# Mutations in a minibinder against Trafficking protein particle complex subunit 2-like protein

The target is Trafficking protein particle complex subunit 2-like protein from Plasmodiophoridae.

Target sequence: MAGEETVIACLAVLGNQPTHNPLFVRVFGERDALQFHYFVHCAVDIIEEKVQSSRGVSPAPFDKYLGYLCPIDEYKVYGYMTVSDIKFIVVVQDVFVRDSDMKGLFRWLHNLYVDTLMNPFAEPGKPITSRRFCGEVDKVIGSHENILRTRIDNASSP

Starting binder sequence: SIEKAKIYGKGLMKYLDELAKTGKLIAKDDDGEEIFRLEKSDPDFEERLEKAIKRRLQFAKDELLN

This is the structural model for those sequences.
Amino acid sequence: MAGEETVIACLAVLGNQPTHNPLFVRVFGERDALQFHYFVHCAVDIIEEKVQSSRGVSPAPFDKYLGYLCPIDEYKVYGYMTVSDIKFIVVVQDVFVRDSDMKGLFRWLHNLYVDTLMNPFAEPGKPITSRRFCGEVDKVIGSHENILRTRIDNASSP
Amino acid sequence: SIEKAKIYGKGLMKYLDELAKTGKLIAKDDDGEEIFRLEKSDPDFEERLEKAIKRRLQFAKDELLN
């Protein structure tokens, strides 16, 4: 079972405070979608806690990439938050993952999100149902899946 | 990016030009479903127009020029 599934298990896009409503949730491979929806809600809570702690300490440069958030079961959870408080969550298998690859994935996903709102009267904060967006997400995830697997293969080389 | 912000602004100006010409601003999504409507005859037209423009400019500042 392990190692035969995709490295990227789940992608989620969540709305801003206070609701953090799911705008998009995609679960990859033969995985329990309800379980991963639960994992995503837990991840949002962790992001919210990190953000509150940062505001209470001192002003710091805003970095959209939040990085590794937490382990959950056999997975690792990574986060990213926009200036508009839109959150991106990617859940991956507990394997070697470079931060630079994750940053690239999140930036590409952020660009896809922005593209859905290029119609000035598209409403931010609505669920994303566009077939174009879904297709582009699949392409980006597939491309980054290959990158992540290459890193795993290279890391196992003596 | 600056390029996306320019495209976004041009799109917004097209809707505002249509509003000026016809008295109506009607926006549809890629599937042809109406997602926004504003008419000069609306009782709160000026307030709704100002709010709509402000929100779109804020989006461009936050997400396109970030």

All structures and outcomes described here are computed predictions that have not been tested experimentally.

## The binder helices beside target residues 117 to 124

Step 1. Once F59S is made, the predicted interaction with the target is about the same as in the starting design, which remains the template (the best design so far). In binder helix 2, Phe59 rests against target Leu117, whereas serine only grazes target Pro124. Binder Glu63 loses hydrogen bonds to target Thr82 and the Ser84 backbone but reaches Leu117, and binder Asp31 gains a salt bridge to target Arg131. These changes may offset one another.

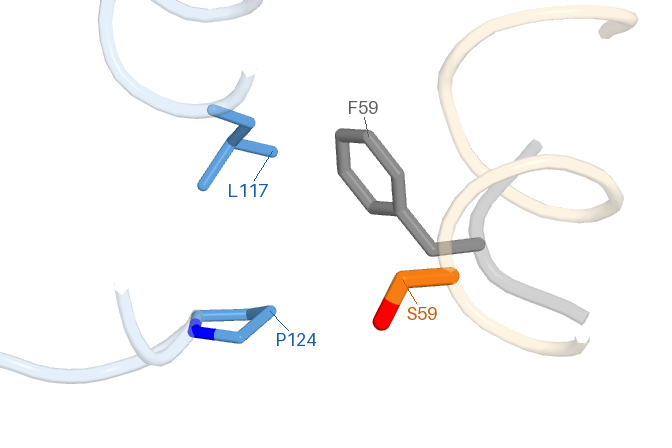
F59S beside target Leu117 and Pro124, with the old side chain in gray, the new one in orange and target residues in blue. Here and below, any dashes link polar atoms that lie close in one sampled model; the description keeps to bonds found in a majority of the models.

Step 2. When introduced into this binder, G11R improves predicted binding and is carried forward. Gly11, in helix 1, hardly reaches target Pro120. Arginine lies against that proline and hydrogen-bonds to the backbone of target Met118. Its long aliphatic stem and polar tip probably suit a surface offering both a nonpolar ring and a backbone carbonyl.

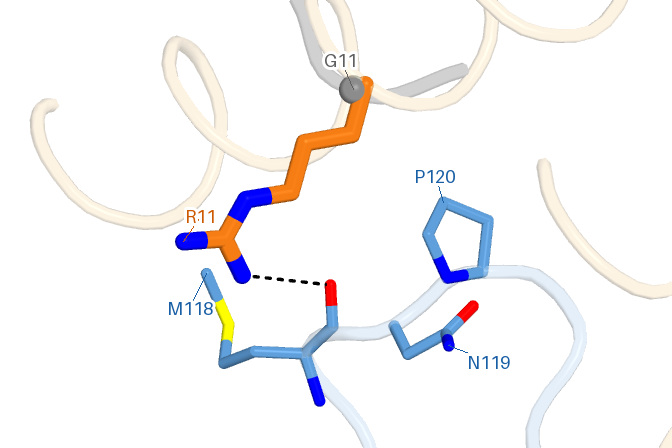
G11R beside target Met118, Asn119 and Pro120.

## The pocket around target Phe121

Step 3. With I7L+A27V+F36Y on the binder, predicted binding is down relative to the template. Residue 7 still contacts target Met118, and strand residues 27 and 36 still contact target Phe121, but binder Ile35 loses touch with that ring. Added bulk may rearrange the pocket, although no single mutation can be blamed.

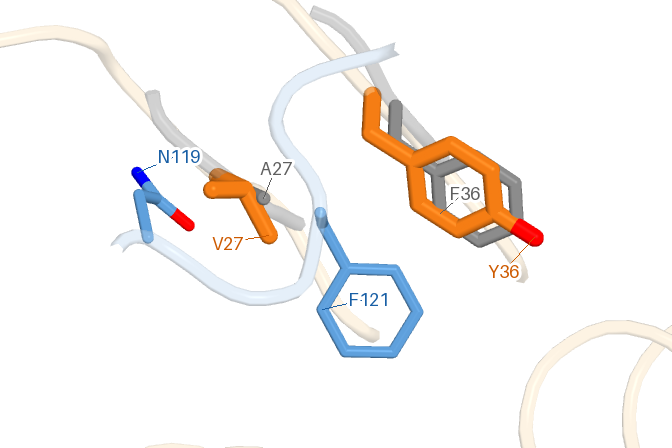
A27V and F36Y beside target Asn119 and Phe121.

Step 4. The effect of Y15H is to reduce modelled binding. Both tyrosine and histidine at this helix 1 position touch target Phe121, so the contacts do not explain the loss. The smaller, more polar imidazole may cover the phenyl ring less well.

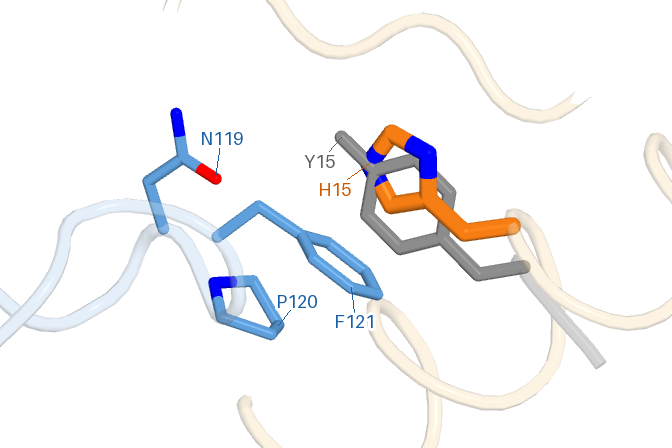
Y15H beside target Asn119, Pro120 and Phe121.

Step 5. Where F36V is made, predicted affinity falls steeply. Phe36, in binder strand 2, sits against target Phe121. The valine variant cannot be placed reliably on the target, so its contacts are unknown. A short, branched side chain plausibly leaves a gap where the aromatic ring forms a pocket wall.

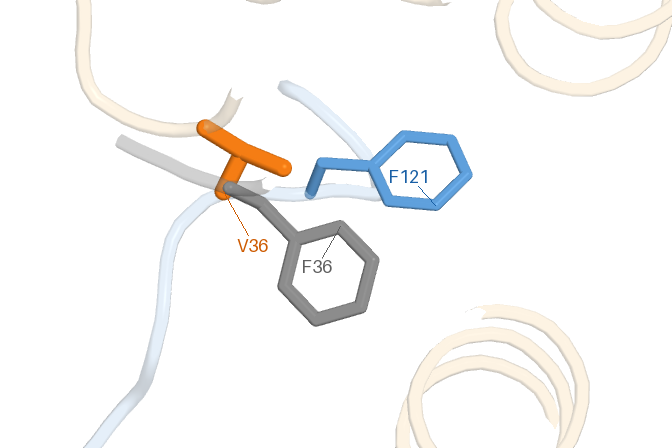
F36V beside target Phe121.

Step 6. Once I35A is made, the computed interaction is weakened. Ile35, also in binder strand 2, spans target Phe121 and Ala122, while alanine reaches only Ala122. The loss of nonpolar surface is a likely cause, and the template still carries G11R alone.

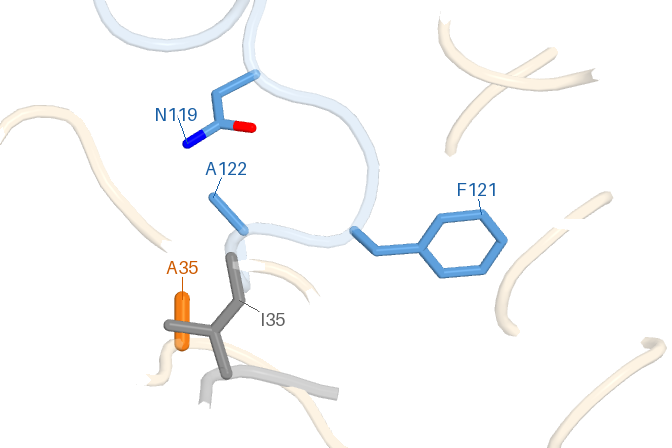
I35A beside target Asn119, Phe121 and Ala122.

## The binder helices and the target loops

Step 7. When introduced together, R56N+D62L+L64F improve predicted binding, and all three helix 2 mutations enter the template. Asn56 keeps the hydrogen bond to the target Pro120 backbone but gives up arginine's packing against Pro120 and Phe121. Residue 62 shifts from target Val83 to Ser84, and Phe64 touches target Val114 as well as Met118.

Elsewhere, binder Arg11, Asp30 and Asp31 gain contacts with target Met118, Arg132 and Ser130, respectively. Binder Ala27 and Ile35 draw away from target Phe121, and Glu63 loses its bond to the target Ser84 backbone. This step cannot assign the gain to any one mutation.

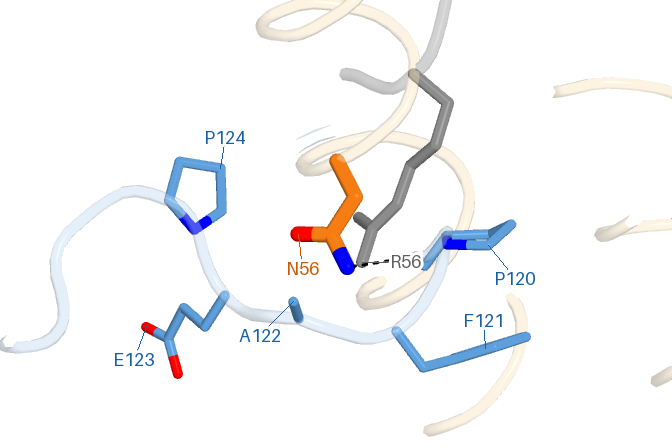
R56N beside the target loop from Pro120 to Pro124.

Step 8. With Y15H+D30P+L62D on the binder, modelled binding is down, and the template is kept. His15 retains contact with target Phe121 and hydrogen-bonds to Asn119, but loses Pro120. Pro30 stays against target Arg132, and Asp62 touches target Val83 as well as Ser84. Binder Lys28 loses its backbone hydrogen bond to target Asn119, and binder Phe59 leaves target Ser84 and Ile86. Y15H, unfavorable alone in step 4, may contribute again.

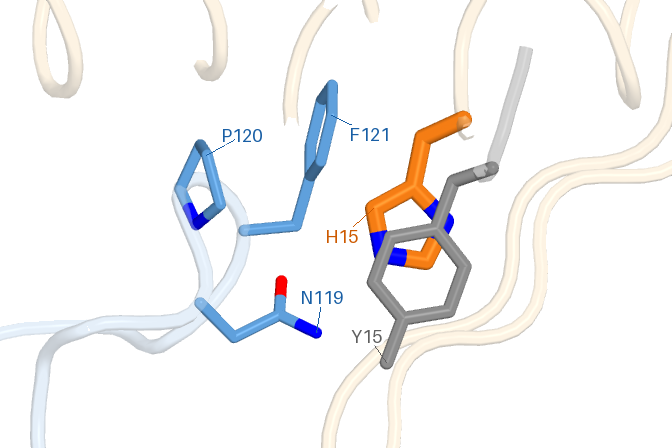
Y15H beside target Asn119, Pro120 and Phe121.

Step 9. What L12F does to predicted binding is reduce it sharply. Either side chain at this helix 1 position contacts target Pro120 and Phe121, and the only contact lost is between binder Glu63 and target Tyr113. That hardly explains so large a drop. The rigid ring may fit poorly in a space suited to leucine.

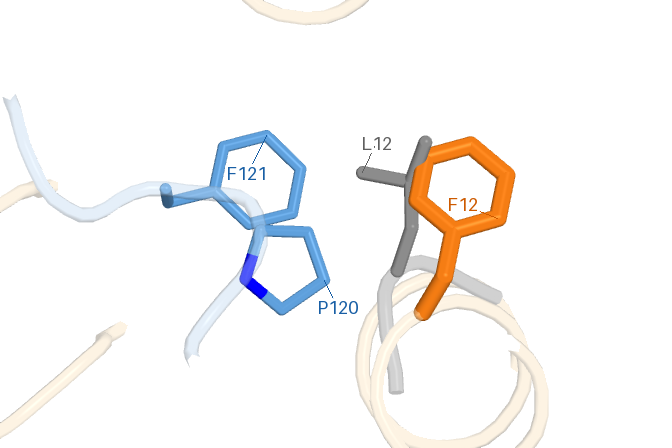
L12F beside target Pro120 and Phe121.

Step 10. Where R55N is made, computed affinity declines. Arg55, in binder helix 2, lies along target Glu123 and forms a salt bridge with it, whereas the short, neutral asparagine makes no consistent target contact. A new salt bridge between binder Asp30 and target Arg132 apparently fails to compensate.

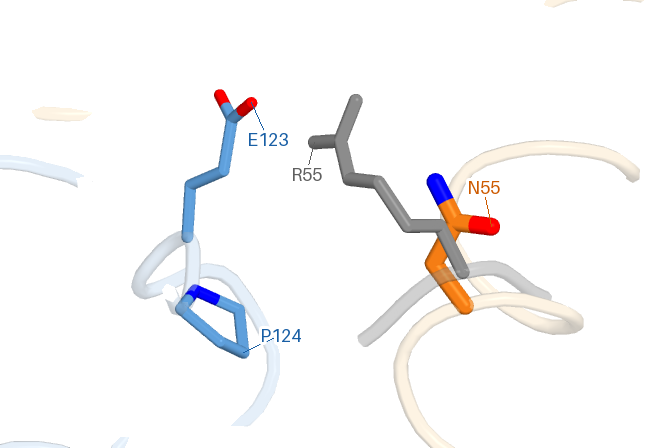
R55N beside target Glu123 and Pro124.

Step 11. Once N56A is made, the predicted interaction is strengthened, and this variant becomes the template. Residue 56 trades its hydrogen bond to the target Pro120 backbone for nonpolar contact with that proline. Binder Tyr15 and Ile35 now meet target Asn119, with Tyr15 also forming a hydrogen bond. Binder Asp30, Asp31 and Leu49 lose contact with target Arg132, Ser130 and Phe121, respectively. A methyl group may let the target loop settle better than a polar amide does.

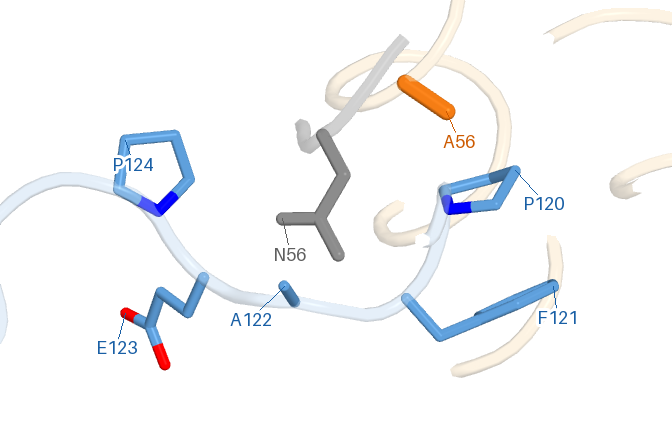
N56A beside the target loop from Pro120 to Pro124.

Step 12. When introduced into this template, F64L improves modelled binding, so the original leucine is carried forward. Leu64 keeps contact with target Met118 and releases Val114. Neighboring binder Glu63 also leaves Val114, settles against target Ser84, and hydrogen-bonds to its backbone and to target Thr82. The smaller residue probably frees Glu63 to occupy this polar site, which suggests that step 7 gains despite L64F.

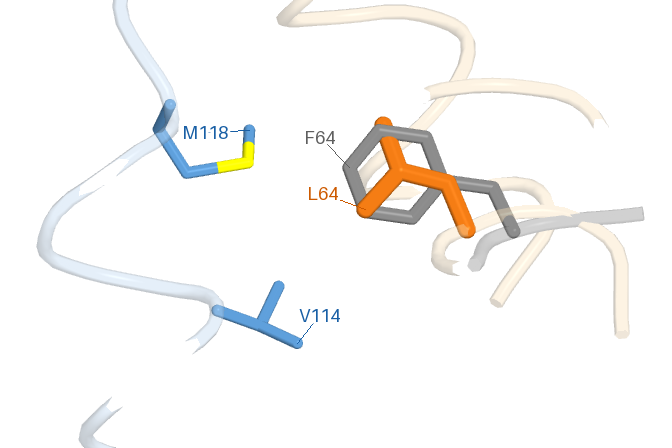
F64L beside target Val114 and Met118.

## The binder strands facing target Asn119 and Phe121

Step 13. With F36Y on the binder, predicted binding is about level, and the template retains Phe36. Both rings lie against target Phe121. Set beside F36V, this suggests that the position needs a large side chain such as an aromatic ring but tolerates a hydroxyl. It also makes F36Y a less likely cause of the loss in step 3, although the templates differ.

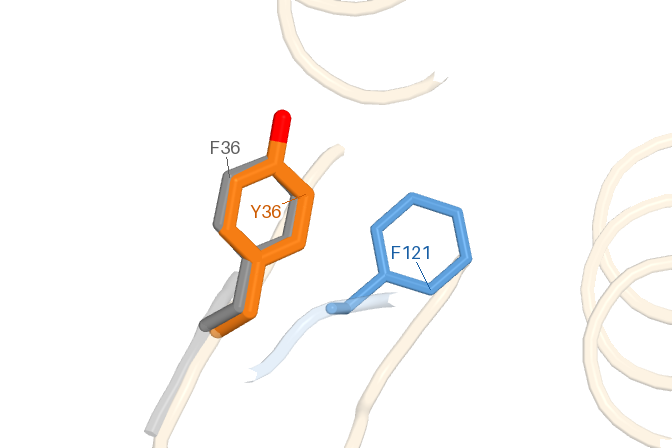
F36Y beside target Phe121.

Step 14. The effect of L25Y is a large reduction in computed binding. This strand 1 position still touches target Phe121, but target Asn119 loses its hydrogen bond and packing with binder Tyr15, along with its backbone hydrogen bond with binder Lys28. The larger ring may displace the target loop from these partners.

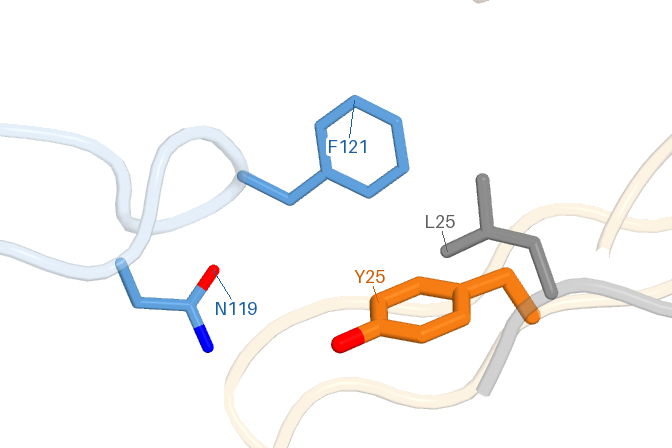
L25Y beside target Asn119 and Phe121.

## The binder C terminus and the rim of the pocket

Step 15. Where L64Y is made, predicted affinity drops markedly. Like phenylalanine, Tyr64 reaches target Val114 in addition to Met118. Binder Glu63 again moves onto Val114, giving up its packing with target Ser84 and its bonds to Thr82 and the Ser84 backbone, while binder Phe59 gains target Pro124. Both aromatic residues tried at position 64 thus appear to add packing at the expense of better polar contacts.

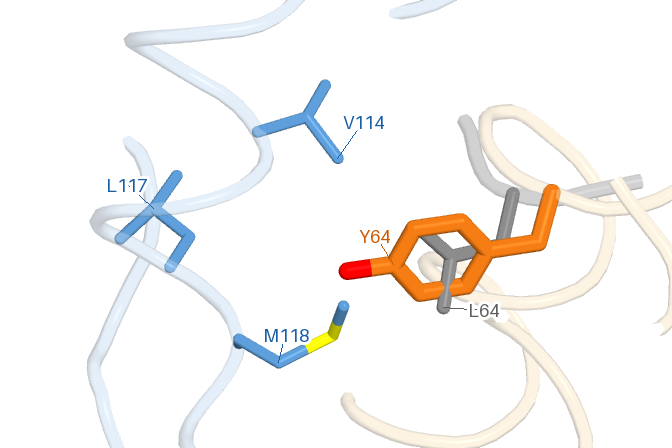
L64Y beside target Val114, Leu117 and Met118.

Step 16. Once D31Q+R55K+N66Y is made, the modelled interaction is undermined. Loop residue 31 still touches and hydrogen-bonds to target Arg131, though no longer to its backbone. Lys55 keeps the salt bridge to target Glu123 but lacks arginine's packing against Glu123 and Pro124. Terminal residue 66 stays on target Val83. The altered bond or the lost packing could matter, but their effects are not separated.

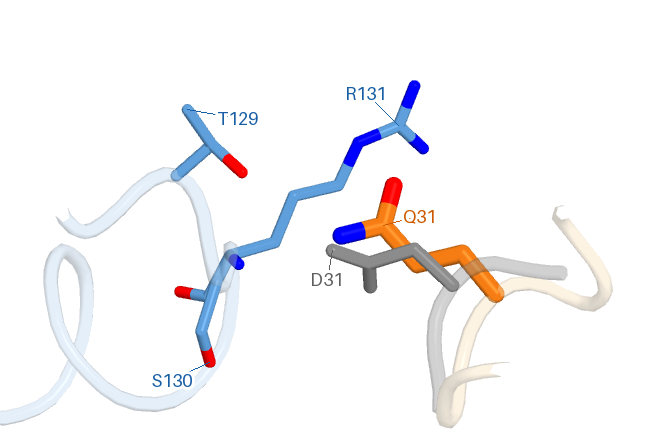
D31Q beside target Thr129, Ser130 and Arg131.

Step 17. When introduced together, A27M+R55M+N66Q severely impair predicted binding, and the template is unchanged. Ala27 only brushes target Asn119 and Phe121, whereas methionine presses against both and against Ala122. Met55 keeps target Pro124 but loses Glu123 and its salt bridge, and Gln66 leaves target Val83. As with L25Y, binder Tyr15 and Lys28 lose their bonds to target Asn119. Crowding in strand 1 and the missing charge may both contribute.

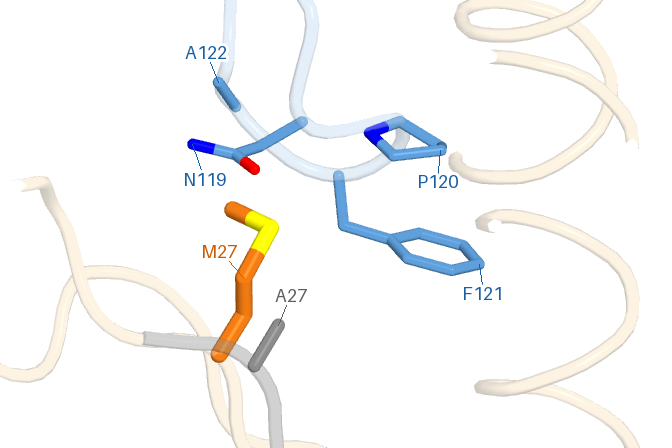
A27M beside the target loop from Asn119 to Ala122.

## The whole interface

The best design is the template from step 12. It differs from the start by G11R+R56A+D62L, is predicted to bind far better, and has a confidently modelled interface.

Final binder sequence: SIEKAKIYGKRLMKYLDELAKTGKLIAKDDDGEEIFRLEKSDPDFEERLEKAIKRALQFAKLELLN

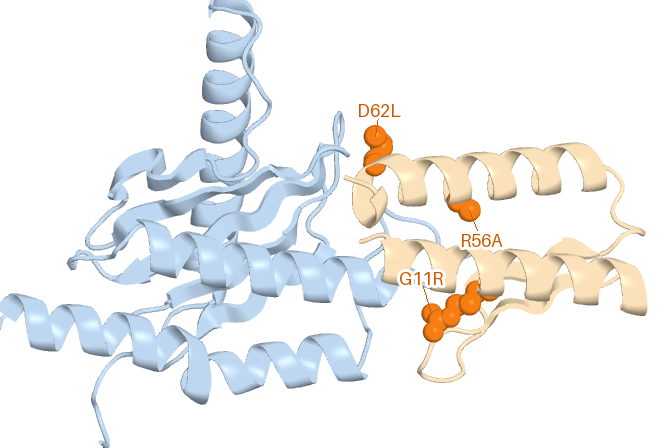
The final complex, with the target in pale blue, the binder in pale orange and side chains that differ from the start as orange spheres.

The predictions favor a closely fitted, mostly nonpolar pocket around target Pro120 and Phe121. On the binder, this means leucine at 12 and 25, tyrosine at 15, phenylalanine or tyrosine at 36, and a small alanine at 56, with isoleucine at 35 alongside. Binder Tyr15 and Lys28 hold the adjacent target Asn119 through hydrogen bonds.

Around the pocket, the favored binder has Arg11 reaching the target Met118 backbone and Arg55 pairing with target Glu123. Binder Leu64 covers Met118 while leaving Glu63 free to hydrogen-bond to target Thr82, Ser84 and His110. Binder Lys4, Ile7 and Tyr8 also surround Met118, but like Leu62 and Glu63 they are never tested individually.

The predictions disfavor smaller side chains at binder positions 15, 35 and 36, a short neutral residue at 55, and aromatic rings in place of leucine at 12, 25 or 64. Added bulk appears especially costly when it disturbs the hydrogen bonds of target Asn119 or binder Glu63.